The target is a Cyanovirin-N domain-containing protein from Microdochium trichocladiopsis.

Target sequence: MHFKTATIVALTASLGGNLFTSAAPVADVTIPKTLEIREILGDKTISLGKRDGGFLGSCRNVRLDGGAKTWLVAECRNLSGGWPTSRLNMNRCFVNSNGRLGYLQNGGYGGSCDVGGSFLSPSNELVINCPGYNGVWSGTLAYRINDHITNASGQLMCFGGST

Starting binder: MRRHEIDRLADFIARRMGLTPRQAEGIRNVLYAQSGAGLEDLLRRSLRFLSDEDKAAVRRFVAEM

The two are predicted to dock like this:
């Protein structure tokens, strides 16, 4: 979403010649993300299921480390209003399961996947090729790491830890 | 798609996204593994990470092969 300059201030003048309603609603929103969940529903164990994940909502400048590309690096907002840089070795978070990434503590995906060829997509998904059981590459996977990695007061984490 | 067409497409994608040679090799290997798929299937699956602009560019590139 980008902030479009309000298009038509001049349009206020009228209708008609000024412009037409472009019927296409192109919104410029101010907004919000889709995490529009009502605060805390009745599920008190909510910190378990959906608690993992969501770091993209409070981190910026997200990238893979240039030398150790299993390390995710980002500046993440902390409780003091700062944005410290945090790093997370994603070997702690993901495993290669027959050519596809899965979420498993200390899964060590970098031991078999092509980490050197990996990168983040424009939406910060991890794009990486991993071999399957027979050694044949199953395809580039765009894996949604935001489903699992969280920001805990400025620190990237998965499975309750950052190391 | 034939191997030389896959090589040219992978190089095209790599240039548009600024990928390193190692990343380009990854794209090429994916395209080799799925050489029987149609382009729109590739764009929906293995290449879904491309932006809409880059997907449009890929479609034009393939149409001009």
């Amino acid at each position: 979403m980008h902030f479009k300059t309000a298009t038509i201030v001049a349009l206020t003048a009228s209708l008609g010649g000024n412009l037409f309603t472009s019927a296409a609603p192109v919104a410029d929103v101010t907004i919000p993300k889709t995490l529009e969940i009502r605060e805390i529903l009745g599920d008190k164990t909510i910190s378990l299921g959906k608690r993992d994940g969501g770091f993209l909502g409070s981190c910026r400048n997200v990238r893979l480390d240039g030398g150790a590309k299993t390390w995710l690096v980002a500046e993440c907002r902390n409780l003091s209003g700062g944005w410290p840089t945090s790093r997370l070795n994603m070997n702690r978070c993901f495993v290669n399961s027959n050519g596809r990434l899965g979420y498993l503590q200390n899964g060590g995906y970098g031991g078999s996947c092509d980490v050197g060829g990996s990168f983040l997509s424009p939406s910060n998904e991890l794009v990486i090729n991993c071999p399957g059981y027979n050694g044949v590459w199953s395809g580039t996977l765009a894996y949604r790491i935001n489903d699992h990695i969280t920001n805990a007061s400025g620190q990237l984490m998965c499975f309750g830890g950052s190391t | 798609m034939r191997r030389h067409e896959i090589d040219r497409l992978a190089d095209f994608i790599a240039r548009r996204m600024g990928l390193t040679p190692r990343q380009a090799e990854g794209i090429r290997n994916v395209l080799y593994a799925q050489s029987g798929a149609g382009l729109e299937d590739l764009l929906r699956r293995s290449l879904r990470f491309l932006s809409d602009e880059d997907k449009a560019a890929v479609r034009r590139f393939v149409a001009e092969m």

Every structure and every effect on binding described here is a computational prediction, not a measurement.

## Step 1

Would p.Arg22Gln, p.Ser46Glu and p.Phe49Ala leave the binder holding the target any differently? Yes, far more weakly by prediction, with no reliable pose. In the starting binder, Arg22 on helix 2 forms a salt bridge with target Asp114, loop residue Phe49 rests against target Phe119 and Val127, and Ser46 grazes target Thr140. Losing the charge or the ring could explain the drop.

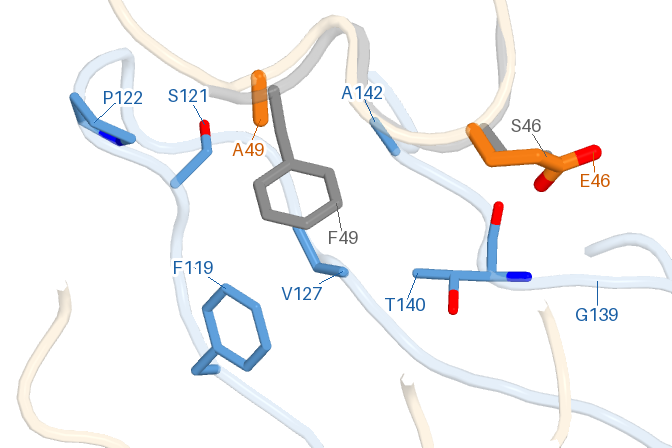
p.Phe49Ala and p.Ser46Glu overlaid on the starting pose near target Phe119, Val127 and Thr140, with old side chains gray, new ones orange and target residues blue. In every panel, a dashed line is a polar contact in that particular model; the text goes by what most predictions agree on, which may be fewer bonds.

## Step 2

What do p.Gln23Arg, p.Ala33Gln and p.Ser46Asn do to binding? They are predicted to impair it severely, leaving the pose uncertain. Binder residues 33 and 46 make only glancing contacts, but Gln23 lies against target Gly117 and Phe119 and hydrogen-bonds to the backbone of target Ser118. An arginine there might be repelled by the target's nearby Lys69.

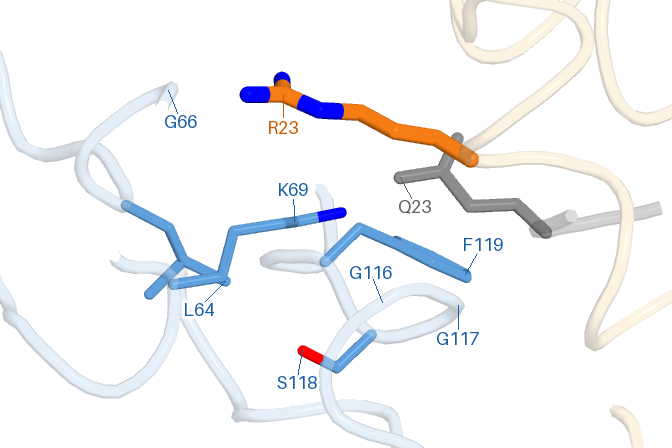
p.Gln23Arg near target Lys69, Gly117, Ser118 and Phe119.

## Step 3

Is a variant with p.Gln23Glu, p.Gln34Arg and p.Glu64Ala worth synthesizing for tighter binding? Likely yes: predicted binding is far stronger, and it becomes the parent, the design that further substitutions build on. Glu23 trades the hydrogen bond for a salt bridge with target Lys69 and stays against target Phe119. Binder Met17, Ile27 and Val30 gain contacts with target Pro122, Phe119 and Asn129, respectively. Arg34 and Ala64 make no lasting contact, so the new charge pair is a plausible, though untested, cause.

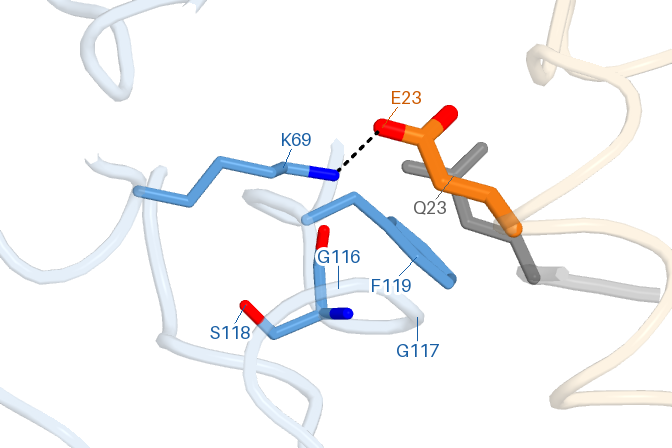
p.Gln23Glu beside target Lys69 and Phe119.

## Step 4

Would p.Met17Trp, p.Arg34Asn and p.Arg45Leu change the parent's grip? Yes, the modelled grip is much weaker. On helix 1, Trp17 keeps methionine's contact with target Pro122 and adds target Phe119, while binder positions 34 and 45 stay clear of the target. The contacts do not explain the loss.

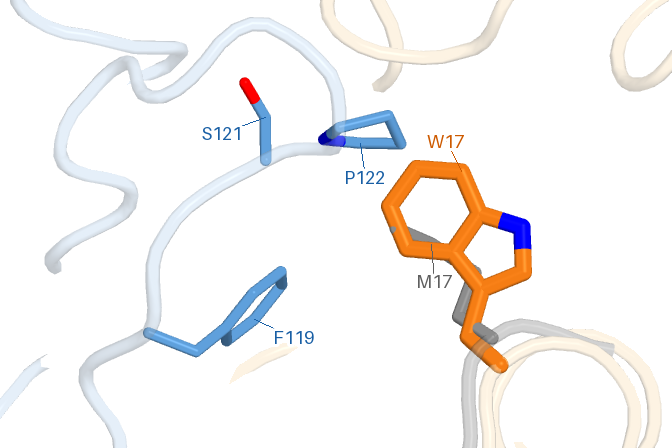
p.Met17Trp near target Phe119 and Pro122, with the parent overlaid on the new pose.

## Step 5

How do p.Leu19Pro, p.Arg22Met and p.Glu23Asp affect binding? They impair it greatly in the prediction, and no dependable pose emerges. Proline constrains the loop where Leu19 meets target Phe119, methionine cannot form a salt bridge with target Asp114, and aspartate has less reach toward target Lys69. Any of these could be responsible.

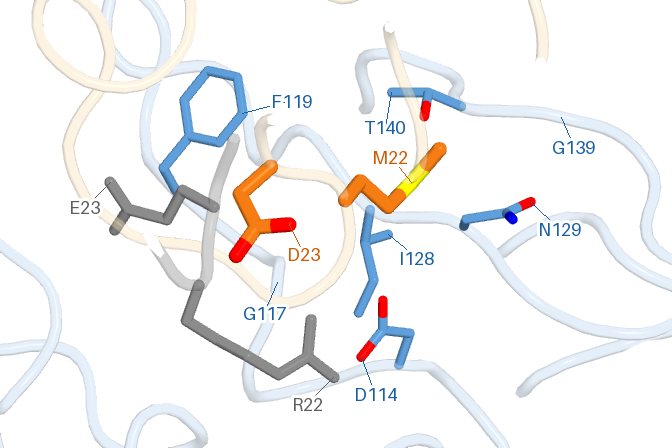
p.Arg22Met and p.Glu23Asp overlaid on the parent's pose near target Asp114, Gly117 and Phe119.

## Step 6

Is the p.Ala10Val and p.Met17Leu variant worth making? Probably, since it is predicted to bind better, and it becomes the parent. Val10 stays off the target, and Leu17 exchanges contact with target Pro122 for a light touch on target Phe119. Binder Val30 loses target Asn129, and binder Arg48 loses a salt bridge with target Glu125. The contacts do not account for the gain; better packing within the binder is one possibility.

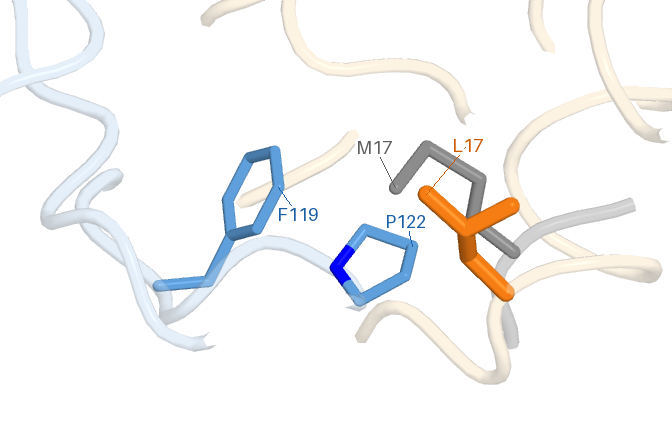
p.Met17Leu near target Phe119 and Pro122.

## Step 7

Would p.Arg22Ile with p.Arg48Gln bind any differently from the parent? Yes, far more weakly in the model, with no trustworthy pose. Arg48 only brushes target Ala142 in this parent, whereas Arg22 pairs with target Asp114 and lies along target Gly116 and Gly117. Short, uncharged isoleucine seems the likelier problem.

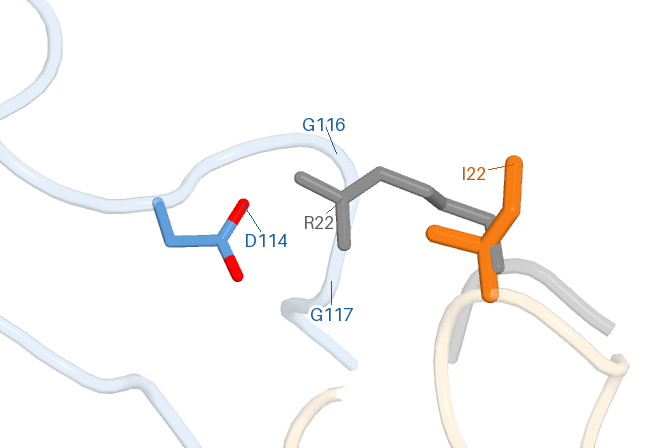
p.Arg22Ile near target Asp114, Gly116 and Gly117.

## Step 8

What about p.Glu23His and p.Phe49Leu? Predicted binding falls sharply, and the pose is unresolved. Histidine removes the negative charge facing target Lys69. Leucine is still hydrophobic but lacks the broad ring that Phe49 sets against target Phe119, Val127 and Thr140. Either loss may matter.

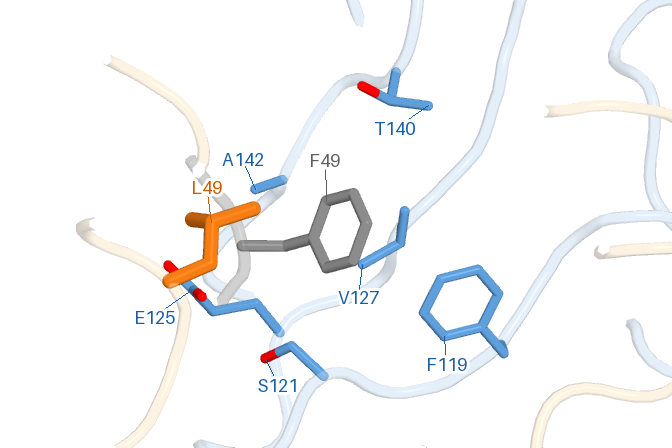
p.Phe49Leu overlaid on the parent's pose near target Phe119, Val127 and Thr140.

## Step 9

Do p.Glu23Phe and p.Val30Ala merit synthesis? No, the variant is expected to bind much worse and has no credible pose. A rigid ring replaces the binder's partner for target Lys69, while alanine shortens the helix 2 side chain that meets target Gly139. Their effects cannot be separated.

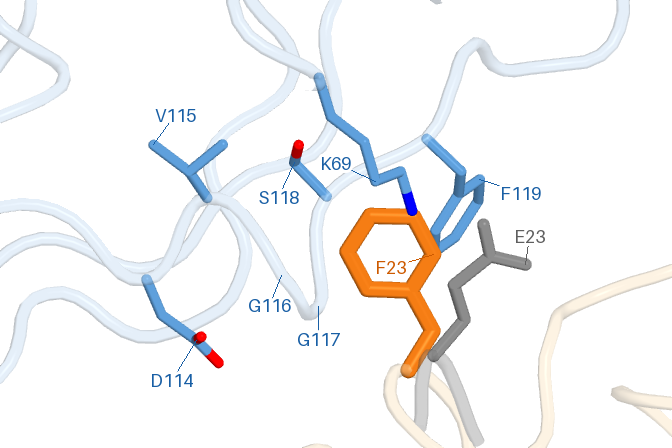
p.Glu23Phe overlaid on the parent's pose near target Lys69, Gly117 and Phe119.

## Step 10

Would p.Gly38Ser, p.Ser46Asp and p.Val58Ala alter binding? Yes, it is predicted to strengthen, and this variant becomes the parent. On helix 3, Asp46 keeps the backbone hydrogen bond that Ser46 makes to target Thr140, while Ser38 and Ala58 have no lasting target contact. Binder Arg48 gains a hydrogen bond to the Thr140 backbone. Perhaps aspartate helps orient that arginine, but no substitution can be credited alone.

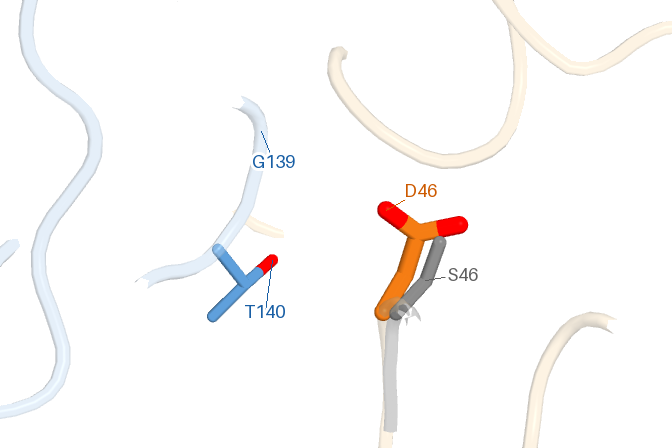
p.Ser46Asp beside target Gly139 and Thr140.

## Step 11

What is the effect of p.Arg22Lys and p.Arg34Tyr? Modelled binding is heavily impaired. Lys22 still touches target Gly116 but loses target Asp114 and Gly117, and binder Asp46 loses its bond to target Thr140. Position 34 remains out of contact. This suggests that position 22 needs arginine's reach and broad charged tip, beyond positive charge alone.

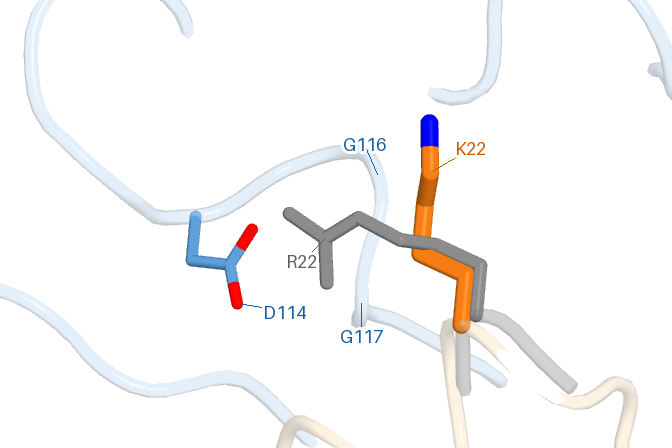
p.Arg22Lys near target Asp114, Gly116 and Gly117.

## Step 12

Is p.Glu23Ile with p.Val30Tyr worth synthesizing? No, it is predicted to bind far worse. The binder adopts a different pose, with Ile23 against target Gly117, Ile128, Asn129 and Thr140, including a backbone hydrogen bond to the last. These contacts apparently fail to compensate for Ile23 leaving target Lys69 and Phe119 and Tyr30 losing target Gly139.

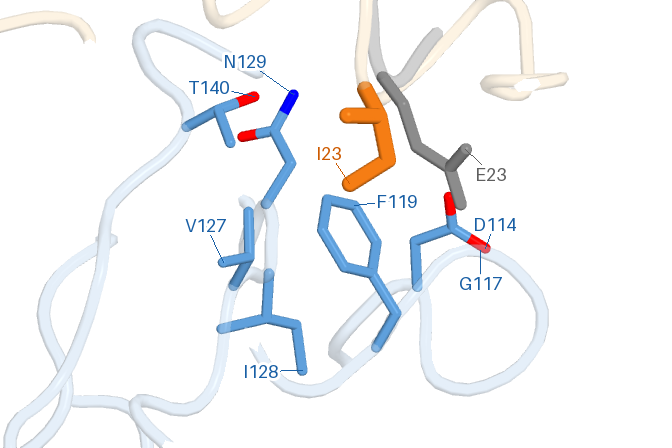
p.Glu23Ile near target Gly117, Ile128, Asn129 and Thr140, with the parent overlaid on the new pose.

## Step 13

Would p.Glu23Met and p.Glu25Asp make a difference to binding? Essentially none is predicted, so the parent stays. The pose shifts: Met23 gives up the salt bridge, keeps target Gly117 and Phe119, and adds target Val127, Ile128 and Thr140. Binder Arg22 loses its salt bridge and glycine contacts, instead touching target Asp114 and Trp137 and making a backbone hydrogen bond to target Asn129. Asp25 stays off the target. Flexible hydrophobic packing can apparently stand in for the charge pairs.

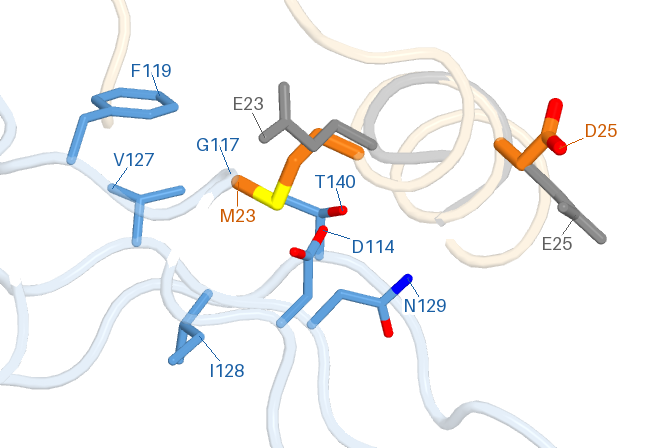
p.Glu23Met and p.Glu25Asp, with target Phe119, Val127, Ile128 and Thr140 drawn and the parent overlaid on the new pose.

## Step 14

How does binding respond to p.Arg48Ser and p.Asp54Leu? It is predicted to suffer badly. Ser48 seems too short to replace arginine's hydrogen bond to the backbone of target Thr140, and binder Asp46 loses its bond there too. Leu54, on helix 4, gives up only a faint contact with target Pro122, making position 48 the stronger suspect.

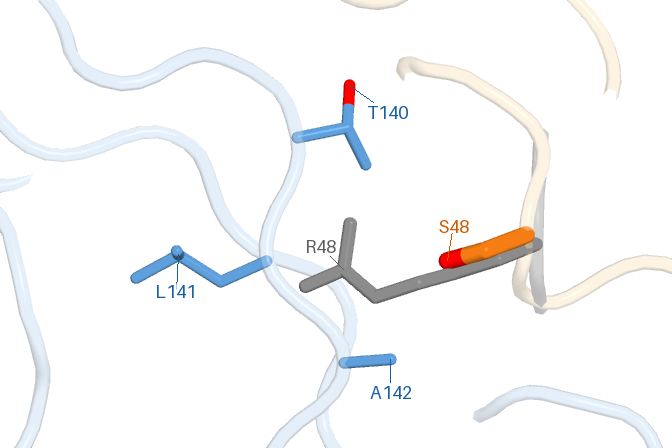
p.Arg48Ser near target Thr140, Leu141 and Ala142.

## Step 15

Should p.Leu17Met with p.Glu23Asp be made for tighter binding? No, computed binding is much poorer, without a reliable pose. Methionine at 17, near target Pro122, allowed a pose in earlier parents, so suspicion falls on Asp23. One carbon shorter than glutamate, it may be unable to reach target Lys69 while lying against target Phe119.

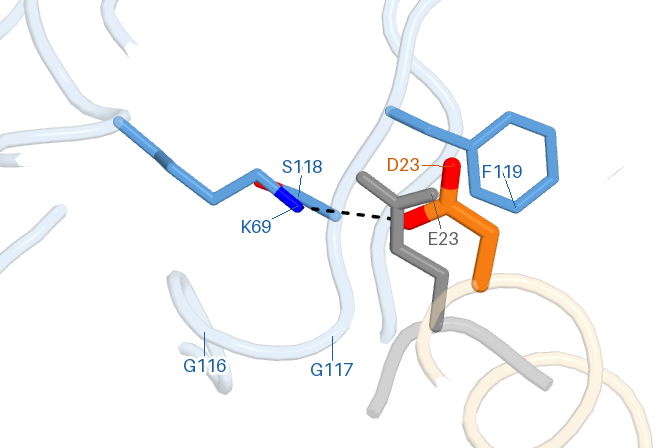
p.Glu23Asp near target Lys69, Gly117 and Phe119.

## Step 16

Would p.Leu19Ile, p.Asp46Gln and p.Arg48Leu bind differently from the parent? Yes, more weakly by prediction. Ile19 preserves the contact with target Phe119, but Gln46 merely skims target Gly139 and Thr140, and Leu48, whose side chain cannot hydrogen-bond, just brushes target Ala142. Losing the bonds to Thr140 probably explains the decline.

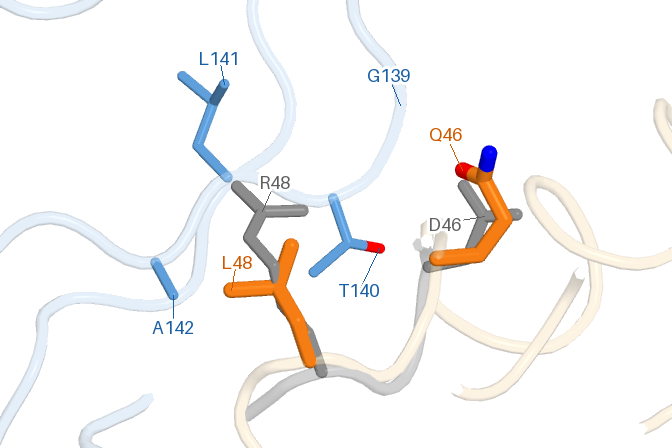
p.Arg48Leu and p.Asp46Gln near target Gly139, Thr140 and Ala142.

## Step 17

What do p.Arg48Ala and p.Phe49Arg do to binding? The prediction is severe impairment, with no settled pose. Alanine removes the side chain that bonds to target Thr140, and arginine brings a charge to the hydrophobic patch of target Phe119 and Val127. Both seem poorly suited to this surface.

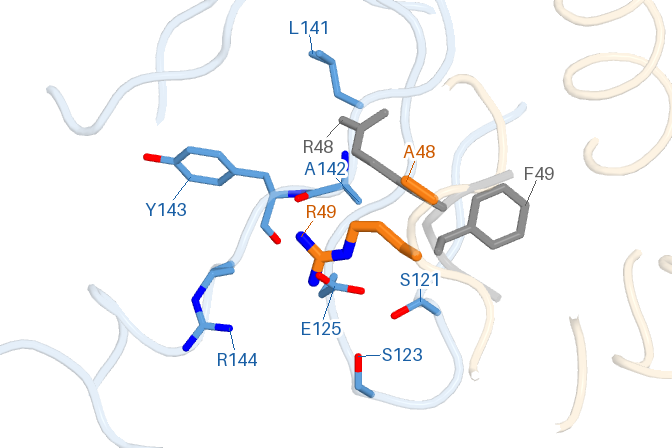
p.Phe49Arg and p.Arg48Ala overlaid on the parent's pose near target Glu125, Ala142 and Arg144.

## What the target wants

The best design is the parent from step 10, carrying the substitutions of steps 3, 6 and 10. It has a confidently modelled interface and is predicted to bind far better than the starting binder.

Final binder: MRRHEIDRLVDFIARRLGLTPREAEGIRNVLYARSGASLEDLLRRDLRFLSDEDKAAARRFVAAM

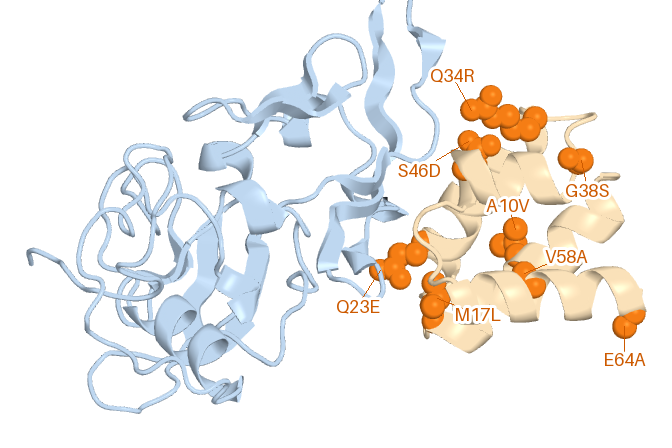
The final complex, with the target pale blue, the binder pale orange and side chains that differ from the start as orange spheres.

The predictions favor hydrophobic cover for target Phe119, supplied by binder Leu19, Ile27 and an aromatic Phe49, with Val30 against target Gly139. They favor long, charged side chains on helix 2: Arg22 for target Asp114 and Glu23 for target Lys69, although a Met23 variant does about as well in a shifted pose. They also favor hydrogen bonds from binder Asp46 and Arg48 to target Thr140.

They disfavor replacing Arg22, even with lysine, putting short, basic, aromatic or beta-branched residues at 23, and removing Arg48 or the ring at 49. Because substitutions always came in groups, each of these preferences remains an inference.